# Shaping a Minibinder to a Zinc Ribbon Domain-Containing Protein

A lone arginine stands among the leucines, isoleucines and alanines of the binding site on this target, a zinc ribbon domain-containing protein. The site is mostly helical, with a loop near the amino terminus.

Target sequence: MIHIKETEIIPLLKEAQTEYSQKITEGDPKDVEMAERIEEALTQAMDIVYDYQSMADEHKRMVEKYETEAPVIKRGMDFYCCPACGKRTSRNHTHCHWCGKKLGW

Starting minibinder, 77 residues: QSFVELLREIAGEKSSDEQKELIRKLLKLVDPGVSDDDVDDYADKVVERLKKAGPKSEDDAIIMLIMFAADFVIENN

The predicted pose of the binder on its target:
């Protein structure tokens, strides 16, 4: 499973960004351009980490849908629906033919 | 020692051994659960990449280190 430890690097990057932002607004004018470049790099690093975490979360959600069984919802006599998408299912199917959710019969 | 202080120390004038040790500290700060062997291997890569890139200022080196730290977290998770 792909997992990013957000609490370990993201807070550090945010703290550093706060420090360089103060240099931009309150610091020596000669340092502003370089502080802006470093602040931008910190934003890019956070974006890379967030994007990776988003991909890992999506992969986990897809694995749960296709591989993890959930019981069908009975809505009437011989009328069962997918627990994930709500559409009518068939007893012949191990997976919802609409969304791919693994069905528990 | 703070993340910004480590970046500045690594970017400053250091011997290769001092630089590698500071980089190890940086990597353990951003990912405390990583094994010492993986930290050591990645620290060697960072030293080599900085040497090849030849940053023209401490600030350029800091920018590279920030990106290497993010890559390290991604590659080891």

That arginine, target Arg37, forms a salt bridge with Asp60 in binder helix 4, which runs along the target from Met34 to Tyr52. Binder helix 1 covers the target from Leu12 to Lys23, while the end of helix 2 and the loop after it meet the target's amino-terminal region.

Each design below is made from the best one so far, the incumbent, and compared with it. Every structure, and every gain, loss or neutral effect, is a computational estimate rather than a measurement.

## The loop after helix 2 and the start of helix 1

The first design changes binder aspartate 31 to phenylalanine, and is predicted to strengthen binding. Asp31, in the loop after helix 2, forms a salt bridge with target Lys5, whereas the phenylalanine rests against target Thr7. Nearby, the backbone of binder Val30 gains a hydrogen bond to that threonine. Binder Asn77 also reaches target Tyr52, while binder Leu29 leaves target Leu12. An exposed salt bridge is often worth little because water competes for both charges, so closer packing against the target loop plausibly repays its loss. This design becomes the incumbent.

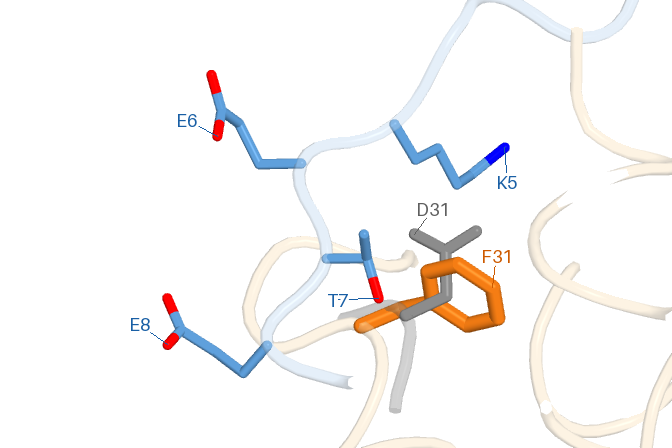
Binder aspartate 31 (old side chain, gray) to phenylalanine (new, orange), with target Lys5, Glu6, Thr7 and Glu8 in blue. These views use one predicted model apiece and draw its polar contacts as dashes; the text counts only contacts that most of the models share.

Changing binder phenylalanine 3 to leucine is predicted to weaken binding. From helix 1, the ring spans target Leu12, Leu13 and Ala16. Leucine keeps the contacts with the leucines but no longer reaches Ala16, and binder Val30 loses its contact with target Leu12. An alanine leaves room on a helix surface for a large partner, and leucine probably fills that room less well. Phe3 stays.

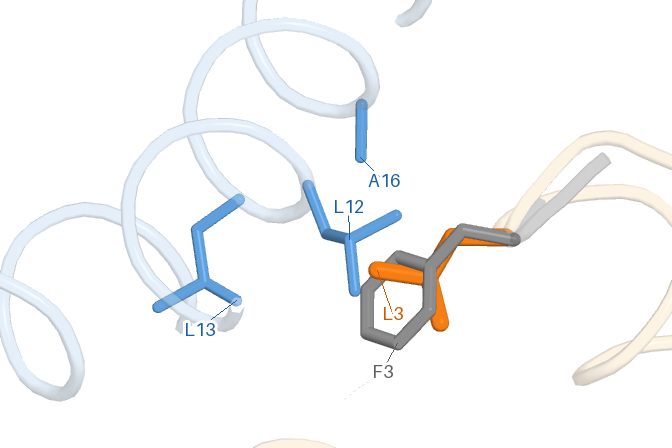
Binder phenylalanine 3 to leucine, beside target Leu12, Leu13 and Ala16.

## The charged rim and the face of helix 4

The next design changes binder arginine 8 to glutamate, valine 30 to alanine, valine 34 to alanine and tyrosine 42 to leucine. Predicted affinity is essentially unchanged. In helix 1, Arg8 lies near the like charge of target Lys23; glutamate makes a salt bridge there and a hydrogen bond to target Tyr20. Binder Asp59 also pairs with target Arg37. However, Ala30, though it keeps its backbone hydrogen bonds, loses the valine's packing on target Ile9 and Leu12, and binder Phe3 slips off target Ala16. Position 34 has no lasting contact, and position 42 meets target Ile2 either way. Gains and losses may cancel, and the incumbent stands.

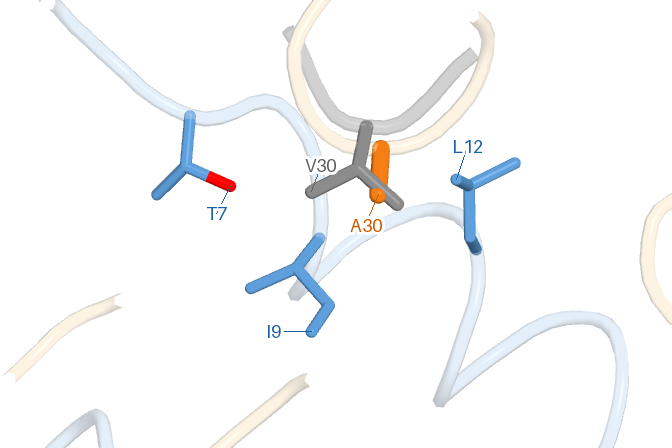
Binder valine 30 to alanine, with target Thr7, Ile9 and Leu12.

Binder arginine 8 to glutamate returns, now with lysine 52 to glutamate, aspartate 59 to glutamate and isoleucine 74 to valine. The combination is computed to be favorable. Glu8 again engages target Tyr20 and Lys23. In helix 4, the longer Glu59 keeps the contact with target Met34 and adds packing and a salt bridge with target Arg37. Val74 retains target Tyr52 but gives up Ile48, while binder position 52 stays clear of the target. Matching acids to the target's basic residues is a likely explanation, although no replacement is isolated. All four are carried forward.

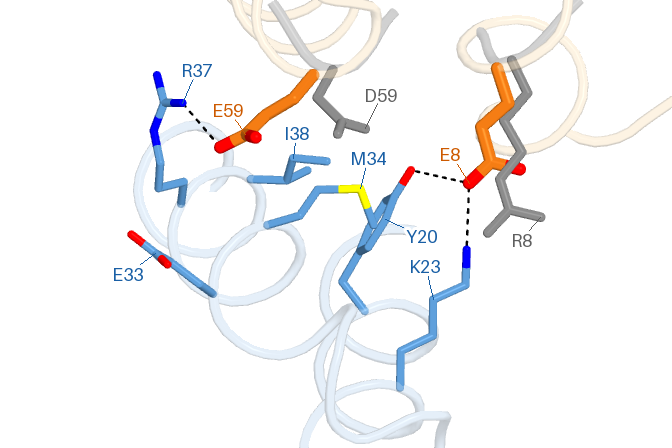
Binder aspartate 59 to glutamate and arginine 8 to glutamate, with target residues including Tyr20, Lys23, Met34 and Arg37.

With binder valine 30 to asparagine, aspartate 38 to glutamine, isoleucine 63 to alanine and isoleucine 66 to leucine, predicted affinity falls sharply. Ile63 in helix 4 lies across target Arg37, Ile38 and Ala41, whereas alanine only grazes Ala41. Asn30 touches target Leu12 in place of Ile9 and loses the backbone hydrogen bonds to target Thr7 and Glu8, and the adjoining binder loop shifts its contacts. Leu66 still meets target Leu42, and Gln38 settles against target Ile2. A hollow in the hydrophobic face and a disturbed loop could both contribute. The design is discarded.

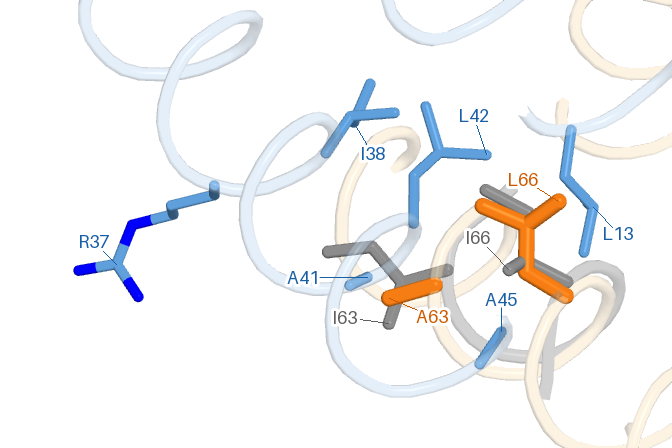
Binder isoleucine 66 to leucine and isoleucine 63 to alanine, with target Leu13, Arg37, Ile38, Ala41, Leu42 and Ala45.

## Helix 3 and the chain ends

Changing binder aspartate 37 to glutamine is computed to be neutral. Neither side chain makes steady contact with the target from this spot in helix 3, which probably explains the indifference. The incumbent keeps its aspartate.

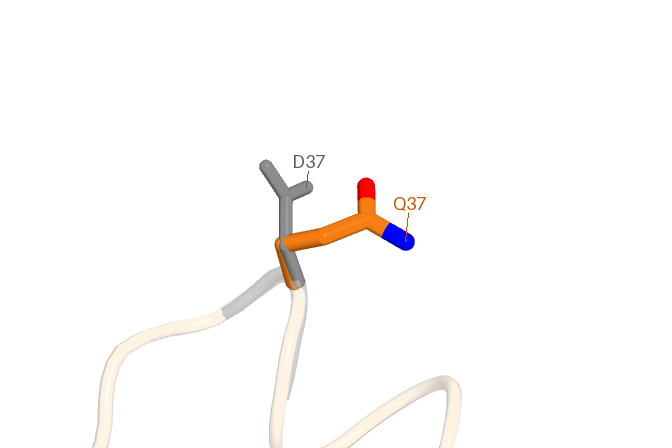
Binder aspartate 37 to glutamine, with no target residue near enough to draw.

A design combining binder tyrosine 42 to leucine, alanine 69 to leucine and asparagine 77 to serine is predicted to strengthen binding. Leu42 in helix 3 meets target Ile2 as the tyrosine does, and position 69 in helix 4 only brushes target Ile9 with either side chain. The terminal Ser77 keeps target Tyr52 but releases Ile4, which binder Asn76 now contacts. Binder Ala70 also gains target Ile48. The replaced residues' own contacts do not explain the gain; perhaps the end of helix 4 seats better. This design becomes the incumbent.

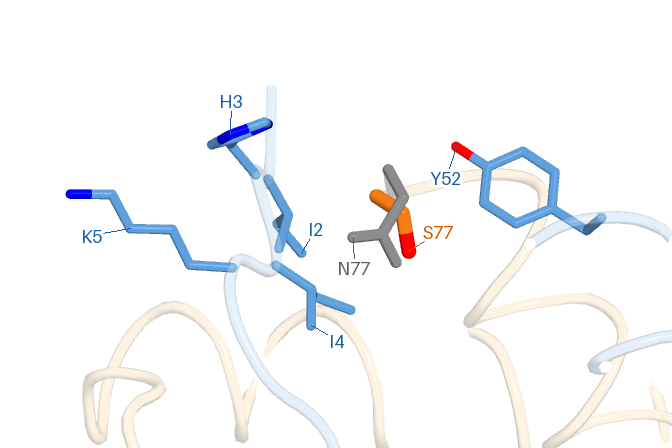
Binder asparagine 77 to serine, with target Ile2, His3, Ile4, Lys5 and Tyr52.

Binder glutamate 5 to glutamine leaves predicted affinity about level. Although it lies in helix 1, this position has no persistent target partner with or without its charge. The replacement is not kept.

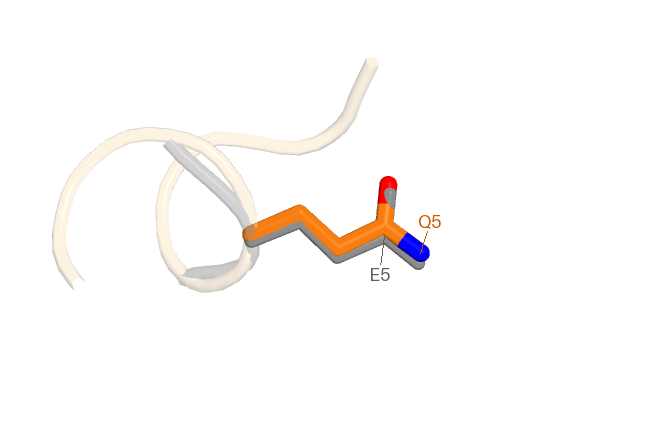
Binder glutamate 5 to glutamine, with no target residue close enough to appear.

Another design changes binder glutamine 1 to proline, valine 30 to alanine, lysine 45 to glutamate and serine 77 to asparagine. The computed effect is neutral. Ala30 again loses target Ile9 and Leu12 while preserving the backbone hydrogen bonds. This time binder Phe31 and Leu29 pick up those target residues, which may compensate. Asn77 adds a hydrogen bond to the backbone of target Ile4, binder Val73 leaves target Thr7, and binder positions 1 and 45 remain outside the interface. The incumbent is retained.

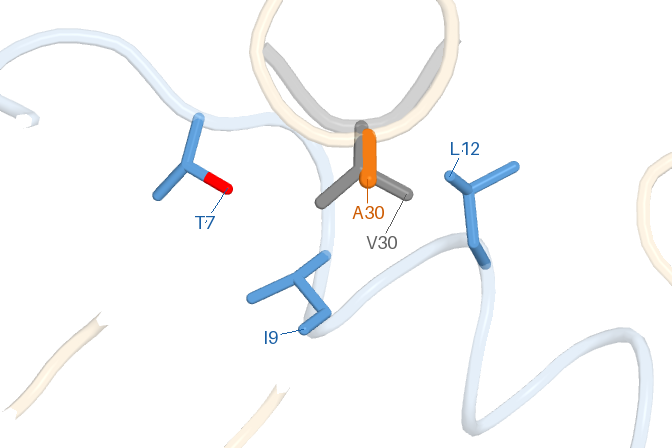
Binder valine 30 to alanine, shown against target Thr7, Ile9 and Leu12.

## The hydrophobic center and its borders

Binder phenylalanine 3 to tryptophan, aspartate 41 to tyrosine and valine 73 to isoleucine are together computed to be unfavorable. Trp3 keeps the phenylalanine's contacts and adds a hydrogen bond to the backbone of target Leu12, while Tyr41 in helix 3 packs against target Ile2. In helix 4, however, Val73 touches target Thr7, Ile9 and Val49, and isoleucine keeps only Ile9. Target Glu8 also loses its backbone hydrogen bond with binder Val30 and its contact with binder Pro32. The added bulk may disturb the fit against the target loop, though no single replacement can be blamed. None is kept.

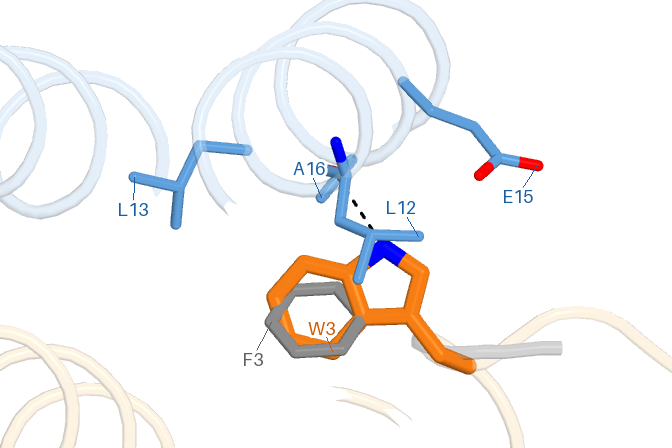
Binder phenylalanine 3 to tryptophan, with target Leu12, Leu13, Glu15 and Ala16.

With binder aspartate 38 to leucine, aspartate 60 to tyrosine and methionine 67 to isoleucine, predicted affinity falls. Asp60 in helix 4 pairs with target Arg37, but tyrosine finds no steady partner. Ile67 meets target Ala45 as methionine does. Leu38 in helix 3 keeps target Ile2 and adds Ile4, while binder Leu42 loses its contact with Ile2. The missing salt bridge is a plausible cause, though it is not tested alone. The incumbent stands.

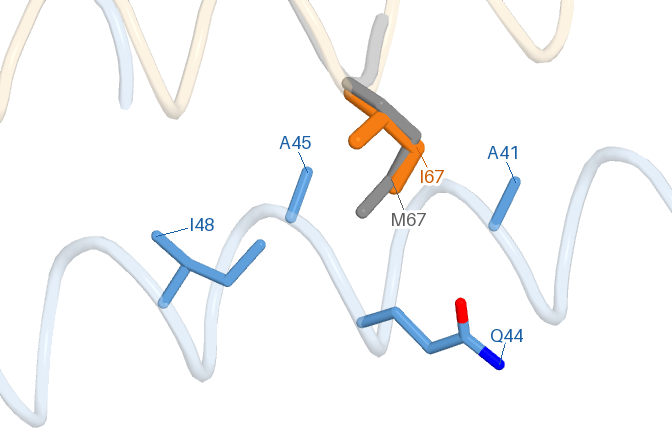
Binder methionine 67 to isoleucine, with target Ala41, Gln44, Ala45 and Ile48.

Changing binder leucine 29 to lysine makes no appreciable difference to predicted binding. Either side chain, near the end of helix 2, only skims target Glu8 and Leu12, so the new charge can probably remain in water. Binder Val73 loses target Thr7 at no evident cost. Leu29 is retained.

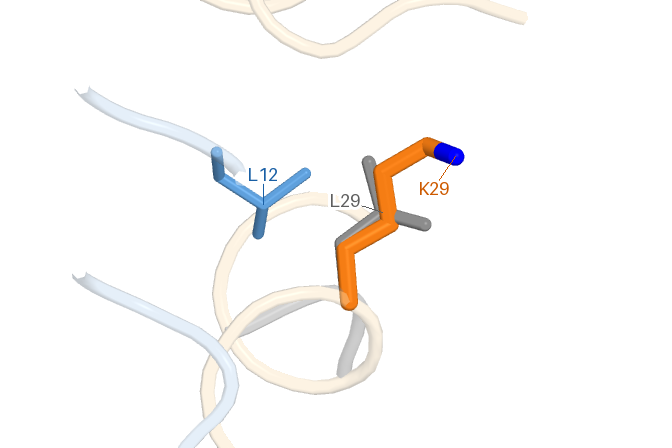
Binder leucine 29 to lysine, beside target Leu12.

The next design changes binder phenylalanine 3 to lysine, glutamate 8 to tyrosine, aspartate 38 to leucine and serine 77 to phenylalanine. It is predicted to weaken binding greatly. The binder cannot be placed reliably on the target, so only the old contacts offer clues. Lysine would bring a charge to the nonpolar patch of target Leu12, Leu13 and Ala16, and tyrosine would forfeit the salt bridge to target Lys23. The other replacements alter residues that touch target Ile2 and Tyr52. None is carried forward.

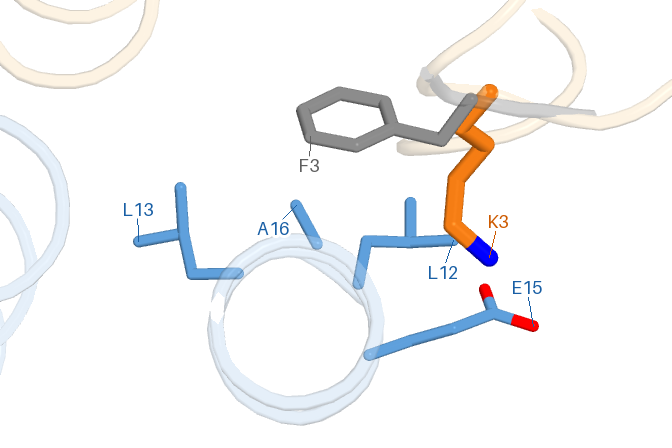
Binder phenylalanine 3 to lysine, laid onto the incumbent's pose, with target Leu12, Leu13, Glu15 and Ala16.

Binder valine 30 to glutamate, leucine 42 to phenylalanine, isoleucine 66 to threonine and alanine 70 to valine are jointly computed to be strongly unfavorable. Like asparagine, Glu30 touches target Leu12 but loses Ile9 and the backbone hydrogen bonds, and binder Phe31 and Pro32 come away from target Thr7 and Glu8. Phe42 loses target Ile2. Where Ile66 packs against target Leu42, the smaller, polar threonine makes only glancing contacts. Val70 adds target Val49 to Ala45 and Ile48, but losses in the loop and the hydrophobic center apparently outweigh such gains. The incumbent remains.

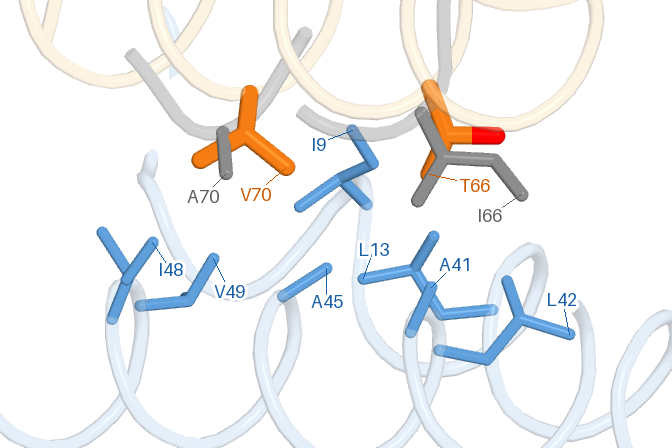
Binder alanine 70 to valine and isoleucine 66 to threonine, with target residues including Leu13, Leu42, Ala45, Ile48 and Val49.

With binder glutamate 59 to phenylalanine, isoleucine 66 to leucine, alanine 70 to aspartate and serine 77 to leucine, predicted affinity falls steeply. No trustworthy arrangement of the complex emerges, so the new contacts are unknown. Phe59 cannot preserve the salt bridge to target Arg37, and Asp70 would press a charge against target Ala45 and Ile48. Either could be costly, as could the replacements facing target Leu42 and Tyr52. The design is set aside.

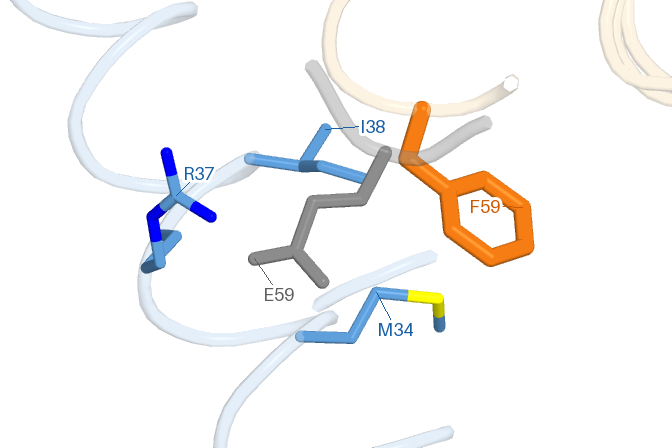
Binder glutamate 59 to phenylalanine, superimposed on the incumbent's pose, with target Met34, Arg37 and Ile38.

Changing binder serine 16 to aspartate is computed to be neutral. This helix 2 position has no stable target contact in either form, and the serine stays.

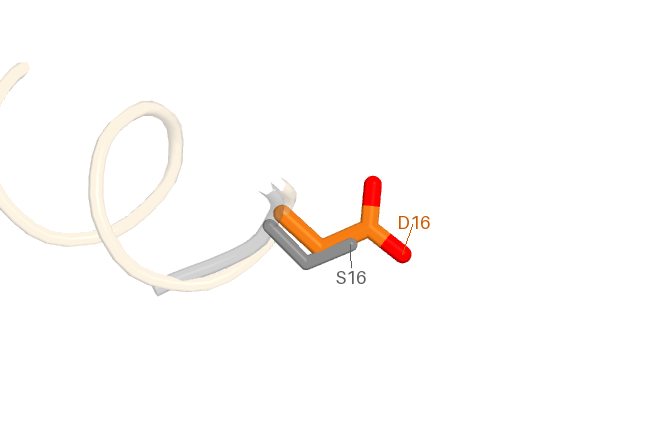
Binder serine 16 to aspartate, with no target residue within drawing range.

## The whole interface

The best design carries binder Glu8, Phe31, Leu42, Glu52, Glu59, Leu69, Val74 and Ser77. It is predicted to bind far more strongly than the starting design, and its interface is modelled with confidence.

Final sequence: QSFVELLEEIAGEKSSDEQKELIRKLLKLVFPGVSDDDVDDLADKVVERLKEAGPKSEEDAIIMLIMFLADFVVENS

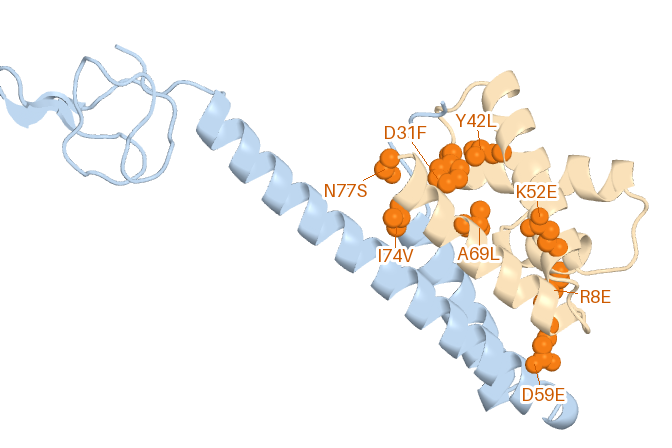
The final complex, with the target in pale blue, the binder in pale orange and side chains that differ from the start as orange spheres.

The predictions favor a closely fitted hydrophobic center. At binder position 3, phenylalanine covers target Leu12, Leu13 and Ala16 better than leucine does. Along helix 4, the nonpolar binder residues Ile62, Ile63, Ile66, Met67, Ala70, Val73 and Val74 follow the target from Ile38 to Tyr52. Against the target loop, phenylalanine is preferred to aspartate at binder position 31, and position 30 appears to need a small nonpolar residue, valine or alanine, that preserves the backbone hydrogen bonds to target Thr7 and Glu8.

At the rim, the predictions favor acids: binder Glu8 facing target Tyr20 and Lys23, and binder Glu59 and Asp60 around target Arg37. Designs with several replacements suggest, without isolating a cause, avoiding charges at binder positions 3 and 70, polar residues at 30, small or polar residues at 63 and 66, and aromatic rings in place of the rim acids. Single replacements at binder positions 5, 16, 29 and 37, which touch the target little or not at all, leave predicted affinity about where it is.